Single-residue replacements in a minibinder against a DUF2787 domain-containing protein

The target was a DUF2787 domain-containing protein from an unclassified Pseudoalteromonas.

Target sequence: MNIIKPTYLTVSDDLLAIIRKLVVDIIKPTDKCINLSFQDTDYSYEKGGFHPVFINLEKTEDNWRLITFTDCHAINHEGELRQEIDLNFKTGEVYLLGCGLLKNDAAQSLCELAITNFTTYFEMDVYIITVDAN

Starting binder sequence: MKTALLLLLKSDTLIEVTIEEAKKIDFEENPDIVAVISLPNVKAPDGIPSQPPSKVIPVSSSEDYLRALEEFEK

In silico complex, binder last:
């Protein structure tokens, strides 16, 4: 599986390695989209825990590309989620709840921090992982 | 210690600071600061067993800045 490095935001090799490891035995030649979810089953509004993360990839001309990385938090006891951080790899737009869209060096700095945190949590084995390819 | 404290500047730069460093900054001499931000940071000592939510406090005055620092010290 080949994942093209994003143009607008720099991502770590650790992130790409995680994605490849999770999807290599699942994807079919006809698949065009991958949706990954990373969820701590003990996470809740009351107890805290690790935030759900959602990663989307799309296939273009036989190569896979990162599309979005989204970190969410629970807003109530019923588990409704709100977007906290969103990395848009197609546009380089980085969203932070409370700031809105970040630009330029601030966008890259937040991207690096979010990805570093995520890969560290992944290595701590805190997530139940769902992979959907279609 | 469980989070990074960041200053967002008008120049589209994030600067990581400690709370002690932030207290030494005079907002009137640094009017380019537009927000004070707390984010999870795995590089902080002692690691975290849980991911705290991020928090963003926009600032436009010395009073706003001091209130933001008081909030993040809690």
């Amino acid at each position: 599986m080949n994942i093209i490095k994003p143009t607008y935001l720099t991502v770590s090799d650790d992130l790409l390695a995680i994605i490849r490891k999770l999807v290599v035995d699942i994807i079919k030649p006809t698949d065009k989209c991958i949706n990954l979810s990373f969820q701590d089953t003990d996470y809740s509004y009351e107890k805290g825990g690790f935030h759900p993360v959602f990663i989307n990839l799309e296939k273009t001309e036989d190569n896979w590309r990162l599309i979005t990385f989204t970190d969410c938090h629970a807003i109530n006891h019923e588990g409704e989620l709100r977007q906290e951080i969103d990395l848009n790899f197609k546009t380089g737009e980085v969203y932070l709840l409370g700031c809105g869209l970040l630009k330029n060096d601030a966008a890259q700095s937040l991207c690096e921090l979010a990805i570093t945190n995520f890969t560290t949590y992944f290595e701590m084995d805190v997530y139940i992982i769902t992979v959907d390819a279609n | 210690m469980k989070t990074a404290l960041l200053l967002l500047l008008k120049s589209d730069t994030l600067i990581e600071v400690t709370i002690e460093e932030a207290k030494k900054i005079d907002f009137e001499e640094n009017p380019d600061i537009v927000a004070v931000i707390s984010l999870p940071n795995v590089k902080a000592p002692d690691g975290i067993p849980s991911q705290p939510p991020s928090k963003v406090i926009p600032v436009s005055s010395s009073e706003d800045y001091l209130r933001a620092l008081e909030e993040f010290e809690k």

All structures and effects on binding were predicted by computation, and none was measured.

(1) The starting binder served as the reference, the best design so far. Its Leu8, in the first strand, lay against target Leu102. As a result of p.Leu8Arg, predicted affinity decreased sharply. The complex could no longer be modelled reliably, probably because a charged side chain was poorly accommodated at this hydrophobic contact.

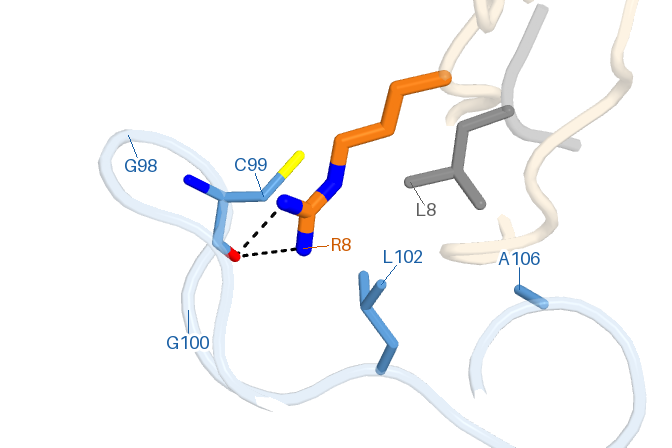
Close-up of p.Leu8Arg near target Cys99, Leu102 and Ala106, with the old side chain gray, the new one orange and target residues blue. The close-ups each come from a single predicted structure, whose polar contacts are dashed; the text goes by what most predictions agree on, which may be fewer bonds.

(2) Binder loop residue Val42 rested against target Thr116, Asn117, Thr120 and Tyr121, and its backbone hydrogen-bonded to Asn117. When p.Val42Asn was assessed, the binder underperformed the reference in the prediction. Asn42 made no stable target contact, suggesting that a compact nonpolar side chain was needed to seat the loop on this helix.

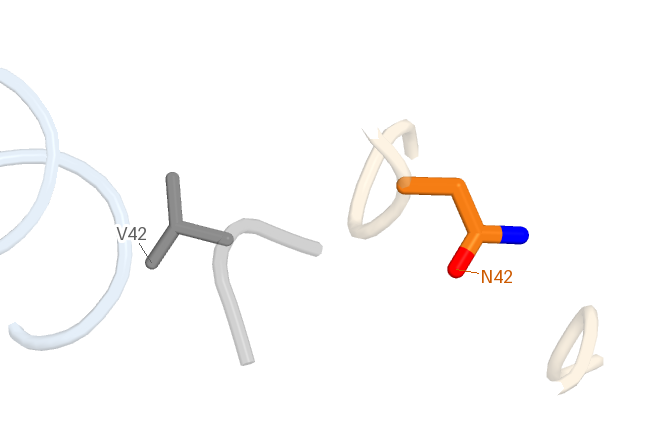
Close-up of p.Val42Asn, with the old binder superposed on the new pose.

(3) The binder was altered by p.Pro53Gln, at a loop proline that only grazed target His51 and Glu84. Its modelled grip was thereby greatly loosened. Gln53 made the same marginal contacts, while binder Gln51 lost a backbone hydrogen bond to target His51. The replacement may have removed proline's conformational restraint without adding a useful interaction.

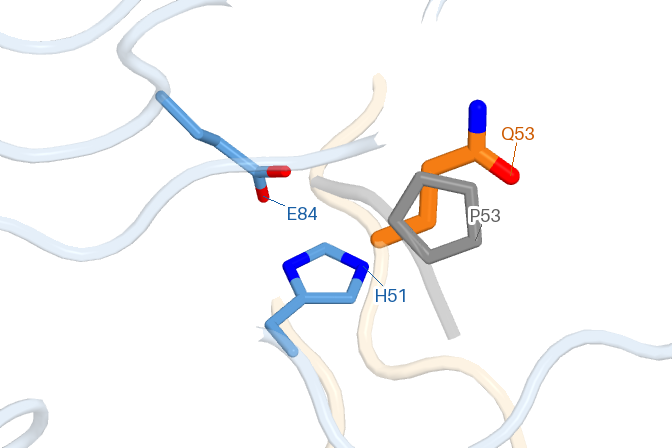
Close-up of p.Pro53Gln with target His51 and Glu84.

(4) Val56, in the binder's fourth strand, contacted target Leu96, Gly98 and Cys99. Following p.Val56Ile, computed affinity fell steeply. Ile56 retained Leu96 and Gly98, but the Cys99 contact passed to binder Leu8. Binder Leu39 left target Leu96, and binder Asp12 and Gln51 each lost hydrogen bonding. The site apparently had little room for an extra carbon.

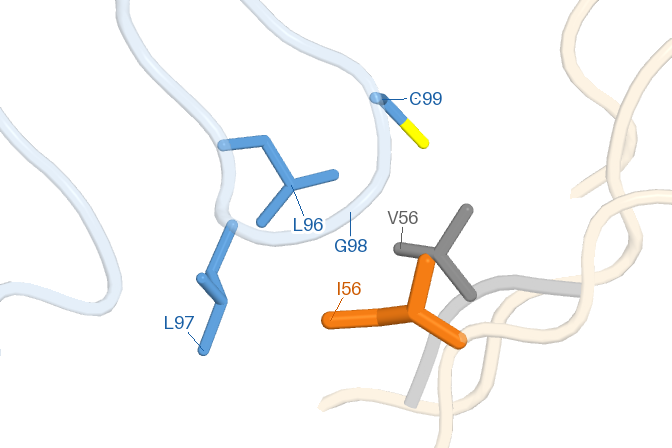
Close-up of p.Val56Ile with target Leu96, Leu97, Gly98 and Cys99.

(5) Binder loop residue Asn41 sat against target Leu113. With p.Asn41Gln, the design was predicted to underperform the reference. Gln41 left Leu113 and only brushed target Asn117 and Tyr121. Binder Leu6 and Leu14 gained contacts, but Leu39 lost target Leu96 and Val42 lost its backbone bond to Asn117, suggesting that the longer amide displaced this segment.

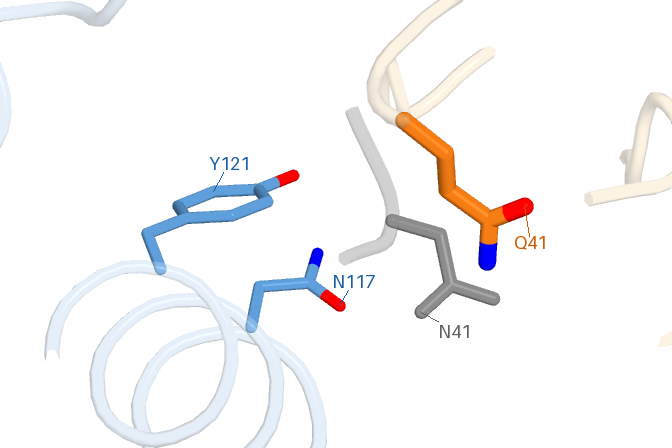
Close-up of p.Asn41Gln with target Asn117 and Tyr121, the old binder superposed on the new pose.

(6) The replacement p.Lys43Ile altered a binder loop residue in faint contact with target Thr116. The predicted grip was loosened. Ile43 merely skimmed target Thr120, while binder Val42 lost its Thr116 contact and its bond to Asn117, and binder Leu8 lost Leu102. A β-branched residue may have disturbed the loop while burying little surface itself.

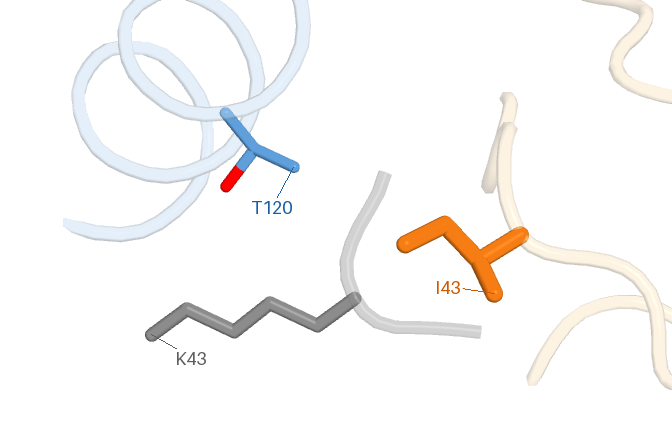
Close-up of p.Lys43Ile with target Thr120, the old binder superposed on the new pose.

(7) Leu6, in the binder's first strand, scarcely reached target Leu113. As a result of p.Leu6Tyr, predicted affinity increased. Tyr6 made full contact with Leu113, its larger aromatic ring probably closing a gap over this hydrophobic side chain. The design became the reference.

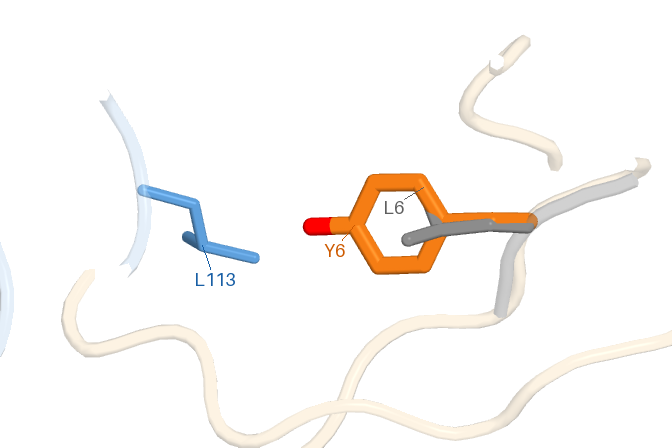
Close-up of p.Leu6Tyr with target Leu113.

(8) Asp12, in the binder's second strand, contacted target Lys103, hydrogen-bonded to Asn104 and paired through its backbone with Asp105 and Ala106. On assessment of p.Asp12Gly, the modelled binder underperformed the reference. The backbone pairing persisted, but the Lys103 and Asn104 interactions were lost. New contacts from binder Met1 and Ser11 evidently did not compensate for the missing side chain.

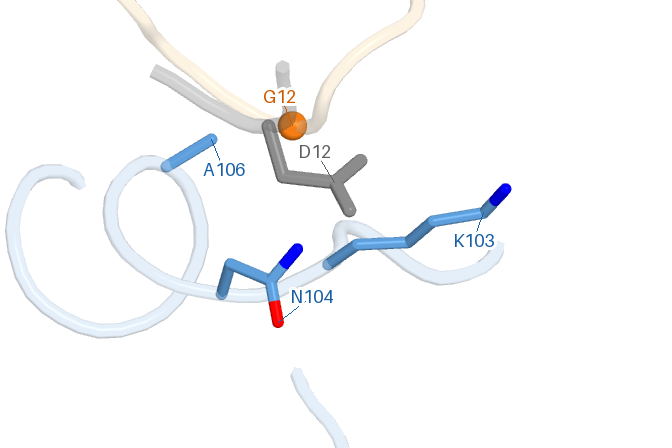
Close-up of p.Asp12Gly with target Lys103, Asn104 and Ala106.

(9) The binder was altered by p.Pro53Asp, at the proline lying loosely beside target His51 and Glu84. Its computed grip was thereby tightened. Asp53 hydrogen-bonded to His51 and lay against target His73. A short carboxylate apparently suited these histidines well enough to outweigh the like charge of nearby Glu84. This design, which retained Tyr6, became the reference.

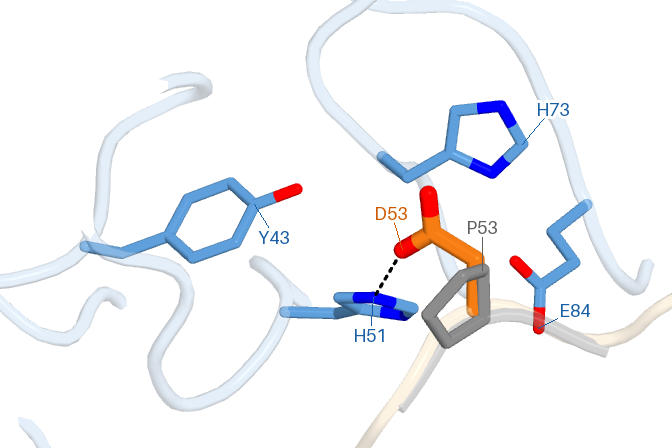
Close-up of p.Pro53Asp with target Tyr43, His51, His73 and Glu84.

(10) Pro40, in the binder's third strand, formed a backbone hydrogen bond to target Asn117. With p.Pro40Trp, predicted affinity decreased. Trp40 kept that bond and added contacts with target Asn117 and Tyr121, so the contacts did not explain the result. Loss of proline's rigidity or crowding by the indole may have contributed.

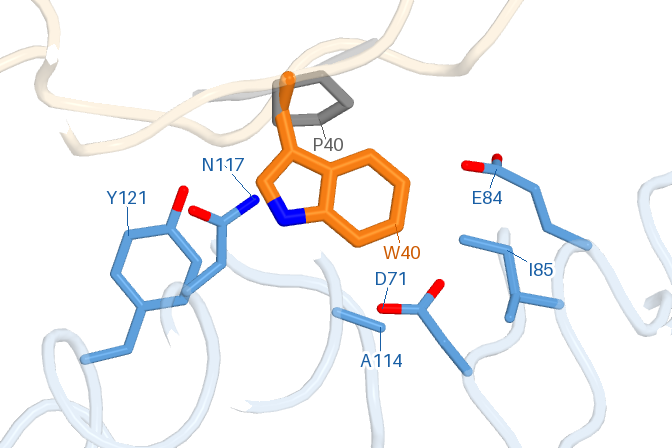
Close-up of p.Pro40Trp with target Asp71, Glu84, Ile85, Ala114, Asn117 and Tyr121.

(11) Binder Asp53 bonded to target His51 and contacted His73, close to Glu84. When p.Asp53Gly was assessed, the design fell short of the reference in the prediction. Gly53 had only slight contact with His51 and Glu84. Relief of charge repulsion apparently did not repay the loss of the histidine interactions.

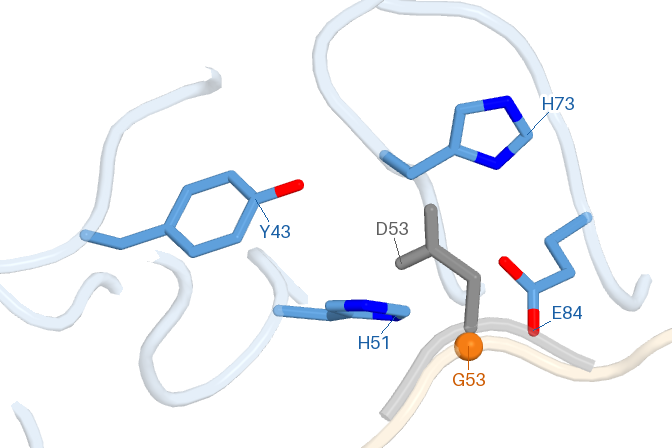
Close-up of p.Asp53Gly with target Tyr43, His51, His73 and Glu84.

(12) The binder was altered by p.Pro52Tyr, at a loop residue that lightly touched target His51. Its modelled hold was thereby weakened. Tyr52 reached target Gly48 and Gly49 and formed a backbone bond to His51. However, binder Gln51 lost its contact with target Phe50 and its side-chain bonds to His51, which were probably worth more than the new interactions.

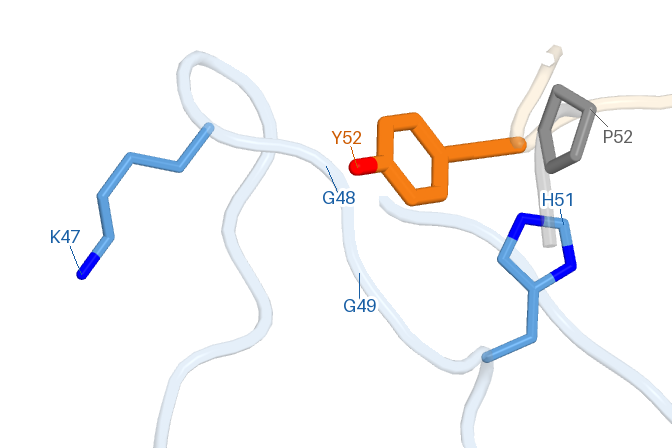
Close-up of p.Pro52Tyr with target Lys47, Gly48, Gly49 and His51.

(13) Binder Tyr6 rested on target Leu113. As a result of p.Tyr6Arg, predicted affinity dropped markedly. Arg6 hardly met Leu113, and interactions were lost between binder Asp12, Asn41 and Val42 and target Asp105, Leu113 and Asn117, respectively. Length alone seemed insufficient, as a flexible, charged side chain lacked the ring's broad nonpolar face.

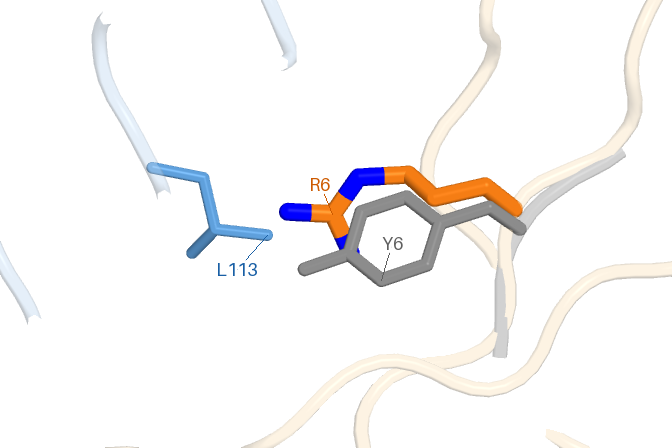
Close-up of p.Tyr6Arg with target Leu113.

(14) The replacement p.Asp53Leu was assessed at the binder residue engaging target His51 and His73. The design was predicted to underperform the reference. Leu53 kept the His73 contact and avoided repulsion from target Glu84, but could not hydrogen-bond to His51. Of the residues tried here, only aspartate made that bond, which was the likely source of its advantage.

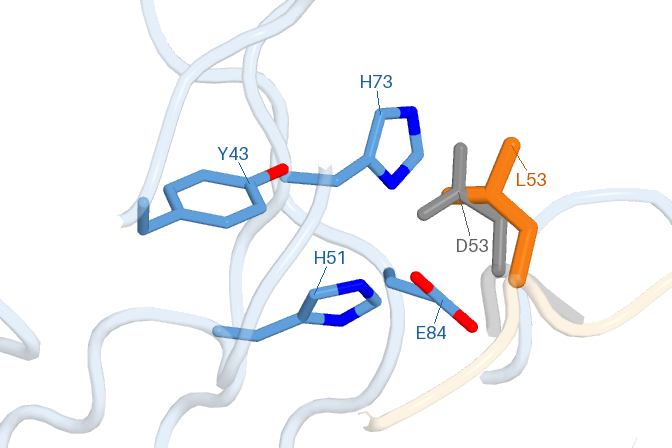
Close-up of p.Asp53Leu with target Tyr43, His51, His73 and Glu84.

(15) The binder was altered by p.Ile37Glu, at a third-strand residue that lay against target Leu96 and Cys99. Its predicted grip was thereby severely weakened. No dependable binding geometry emerged, consistent with the cost of burying a carboxylate on a nonpolar patch.

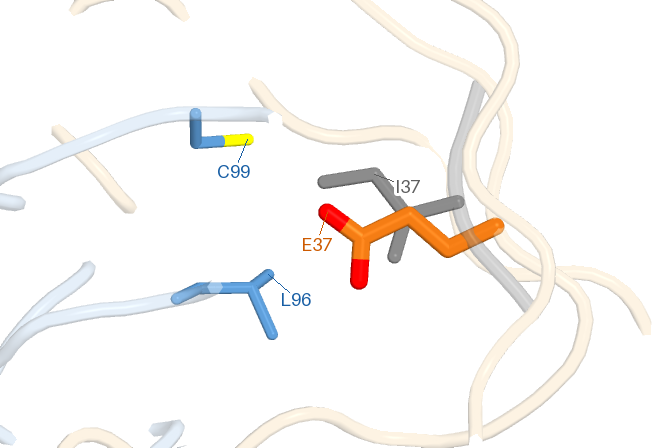
Close-up of p.Ile37Glu with target Leu96 and Cys99, the variant superposed on the earlier design's pose.

(16) Binder Asp12 engaged target Lys103 and Asn104 in addition to its backbone pairing with Asp105 and Ala106. Following p.Asp12Thr, computed affinity decreased. Thr12 preserved only the pairing, although binder Ser11 gained a backbone bond with target Lys103 and Leu8 reached Cys99. A hydroxyl seemed unable to replace the carboxylate, which was well suited to accepting a hydrogen bond beside a lysine.

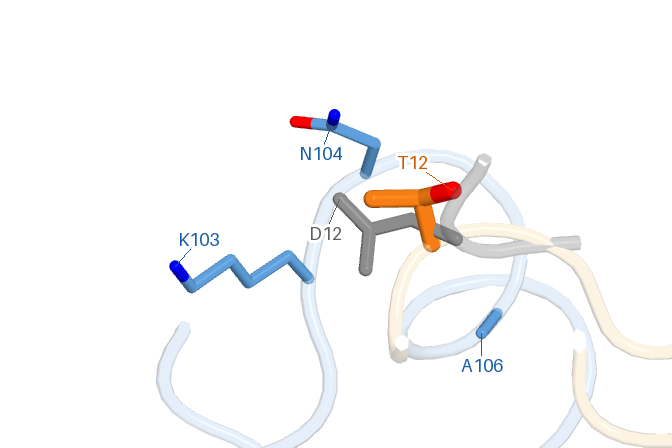
Close-up of p.Asp12Thr with target Lys103, Asn104 and Ala106.

(17) Binder Leu8 contacted target Leu102. On assessment of p.Leu8Gln, the modelled binder performed far below the reference. Gln8 lay against target Cys99 instead, and binder Asp12 lost its interactions with Lys103, Asn104 and Asp105. Together with design 1, this suggested that the position tolerated polar side chains poorly, whether charged or neutral.

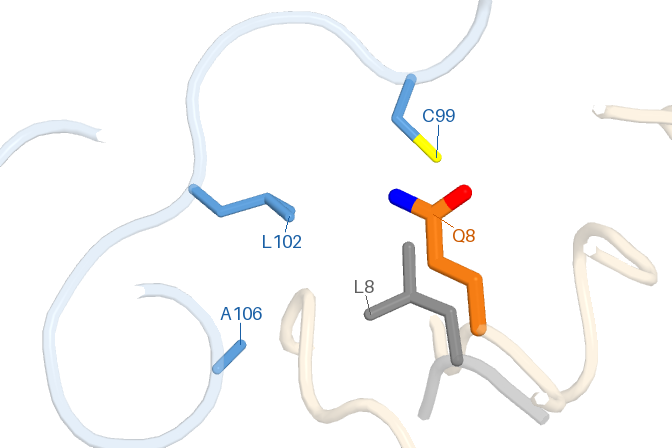
Close-up of p.Leu8Gln with target Cys99, Leu102 and Ala106.

(18) The binder was again altered by p.Asp12Gly, now with Asp53 present, removing the side chain that engaged target Lys103 and Asn104. Its predicted grip was loosened. As in design 8, backbone pairing with target Asp105 and Ala106 survived and binder Ser11 bonded to Asn104. The aspartate thus appeared to matter in both backgrounds.

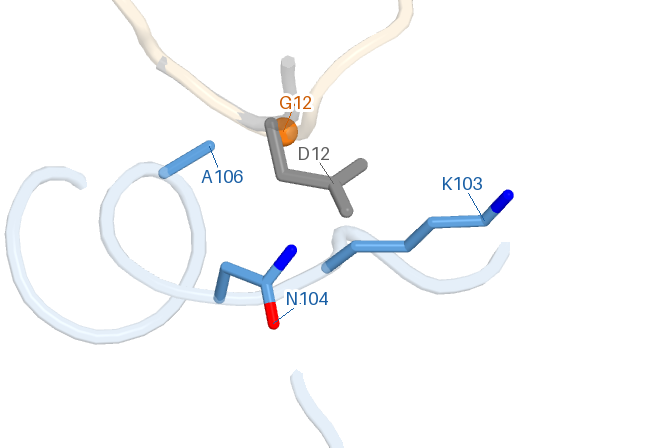
Close-up of p.Asp12Gly in the Asp53 background with target Lys103, Asn104 and Ala106.

(19) Binder loop residue Gln51 nestled against target Phe50, His51 and Tyr121, hydrogen-bonding to Asp71 and to the backbone and side chain of His51. As a result of p.Gln51Glu, predicted affinity decreased greatly. Glu51 kept the packing and the bond to the His51 backbone, and gained a backbone bond with target Gly49, but lost the bonds to the His51 and Asp71 side chains. The likely cause was the exchange of a hydrogen-bond donor for a negative charge beside Asp71.

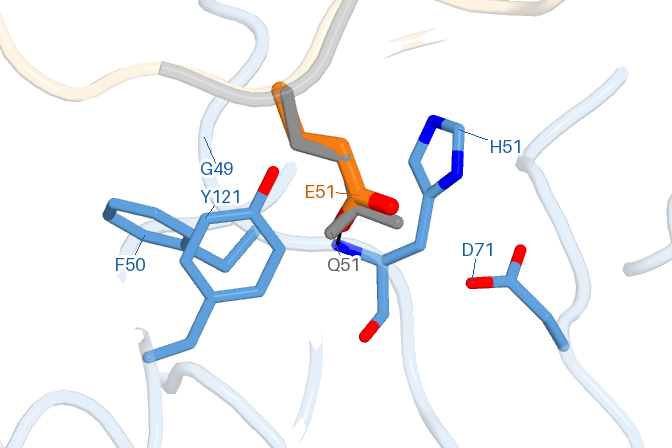
Close-up of p.Gln51Glu with target Gly49, Phe50, His51, Asp71 and Tyr121.

Design 9, carrying p.Leu6Tyr and p.Pro53Asp, was the best overall. It was predicted to bind far better than the starting binder, with a confidently modelled interface.

Final binder sequence: MKTALYLLLKSDTLIEVTIEEAKKIDFEENPDIVAVISLPNVKAPDGIPSQPDSKVIPVSSSEDYLRALEEFEK

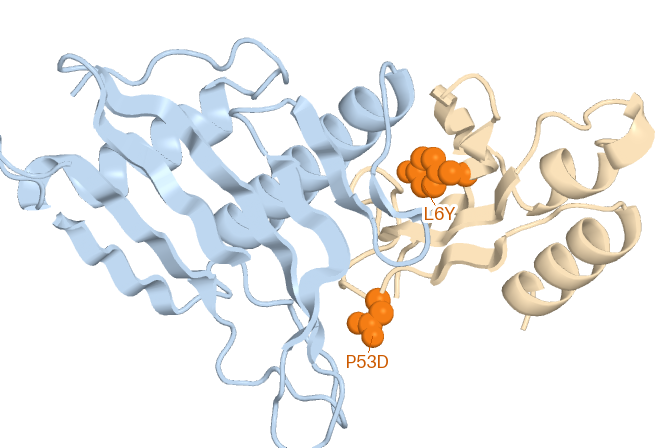
The final complex, with the target pale blue, the binder pale orange and side chains differing from the start shown as orange spheres.

The predictions favored nonpolar binder side chains over the target's hydrophobic surface: an aromatic ring at position 6 against Leu113, leucine at 8 against Leu102, isoleucine at 37 and valine at 56 against Leu96 and Cys99, and valine at 42 against the helix bearing Asn117. Binder Leu14, Leu39, Ile48, Pro49 and Ser54 also contacted the target in the final model but were not varied.

At polar sites, the predictions favored matched hydrogen-bonding groups: aspartate at binder position 12 for target Lys103 and Asn104, glutamine at 51 for target His51 and Asp71, and aspartate at 53 for target His51 and His73. They disfavored polar or charged replacements at binder positions 8, 37 and 42, arginine at 6, a negative charge facing target Asp71, and longer side chains at binder positions 41 and 56. Binder Pro40, Lys43 and Pro52 were better retained than exchanged for the hydrophobic or aromatic residues tested, even where these added contacts.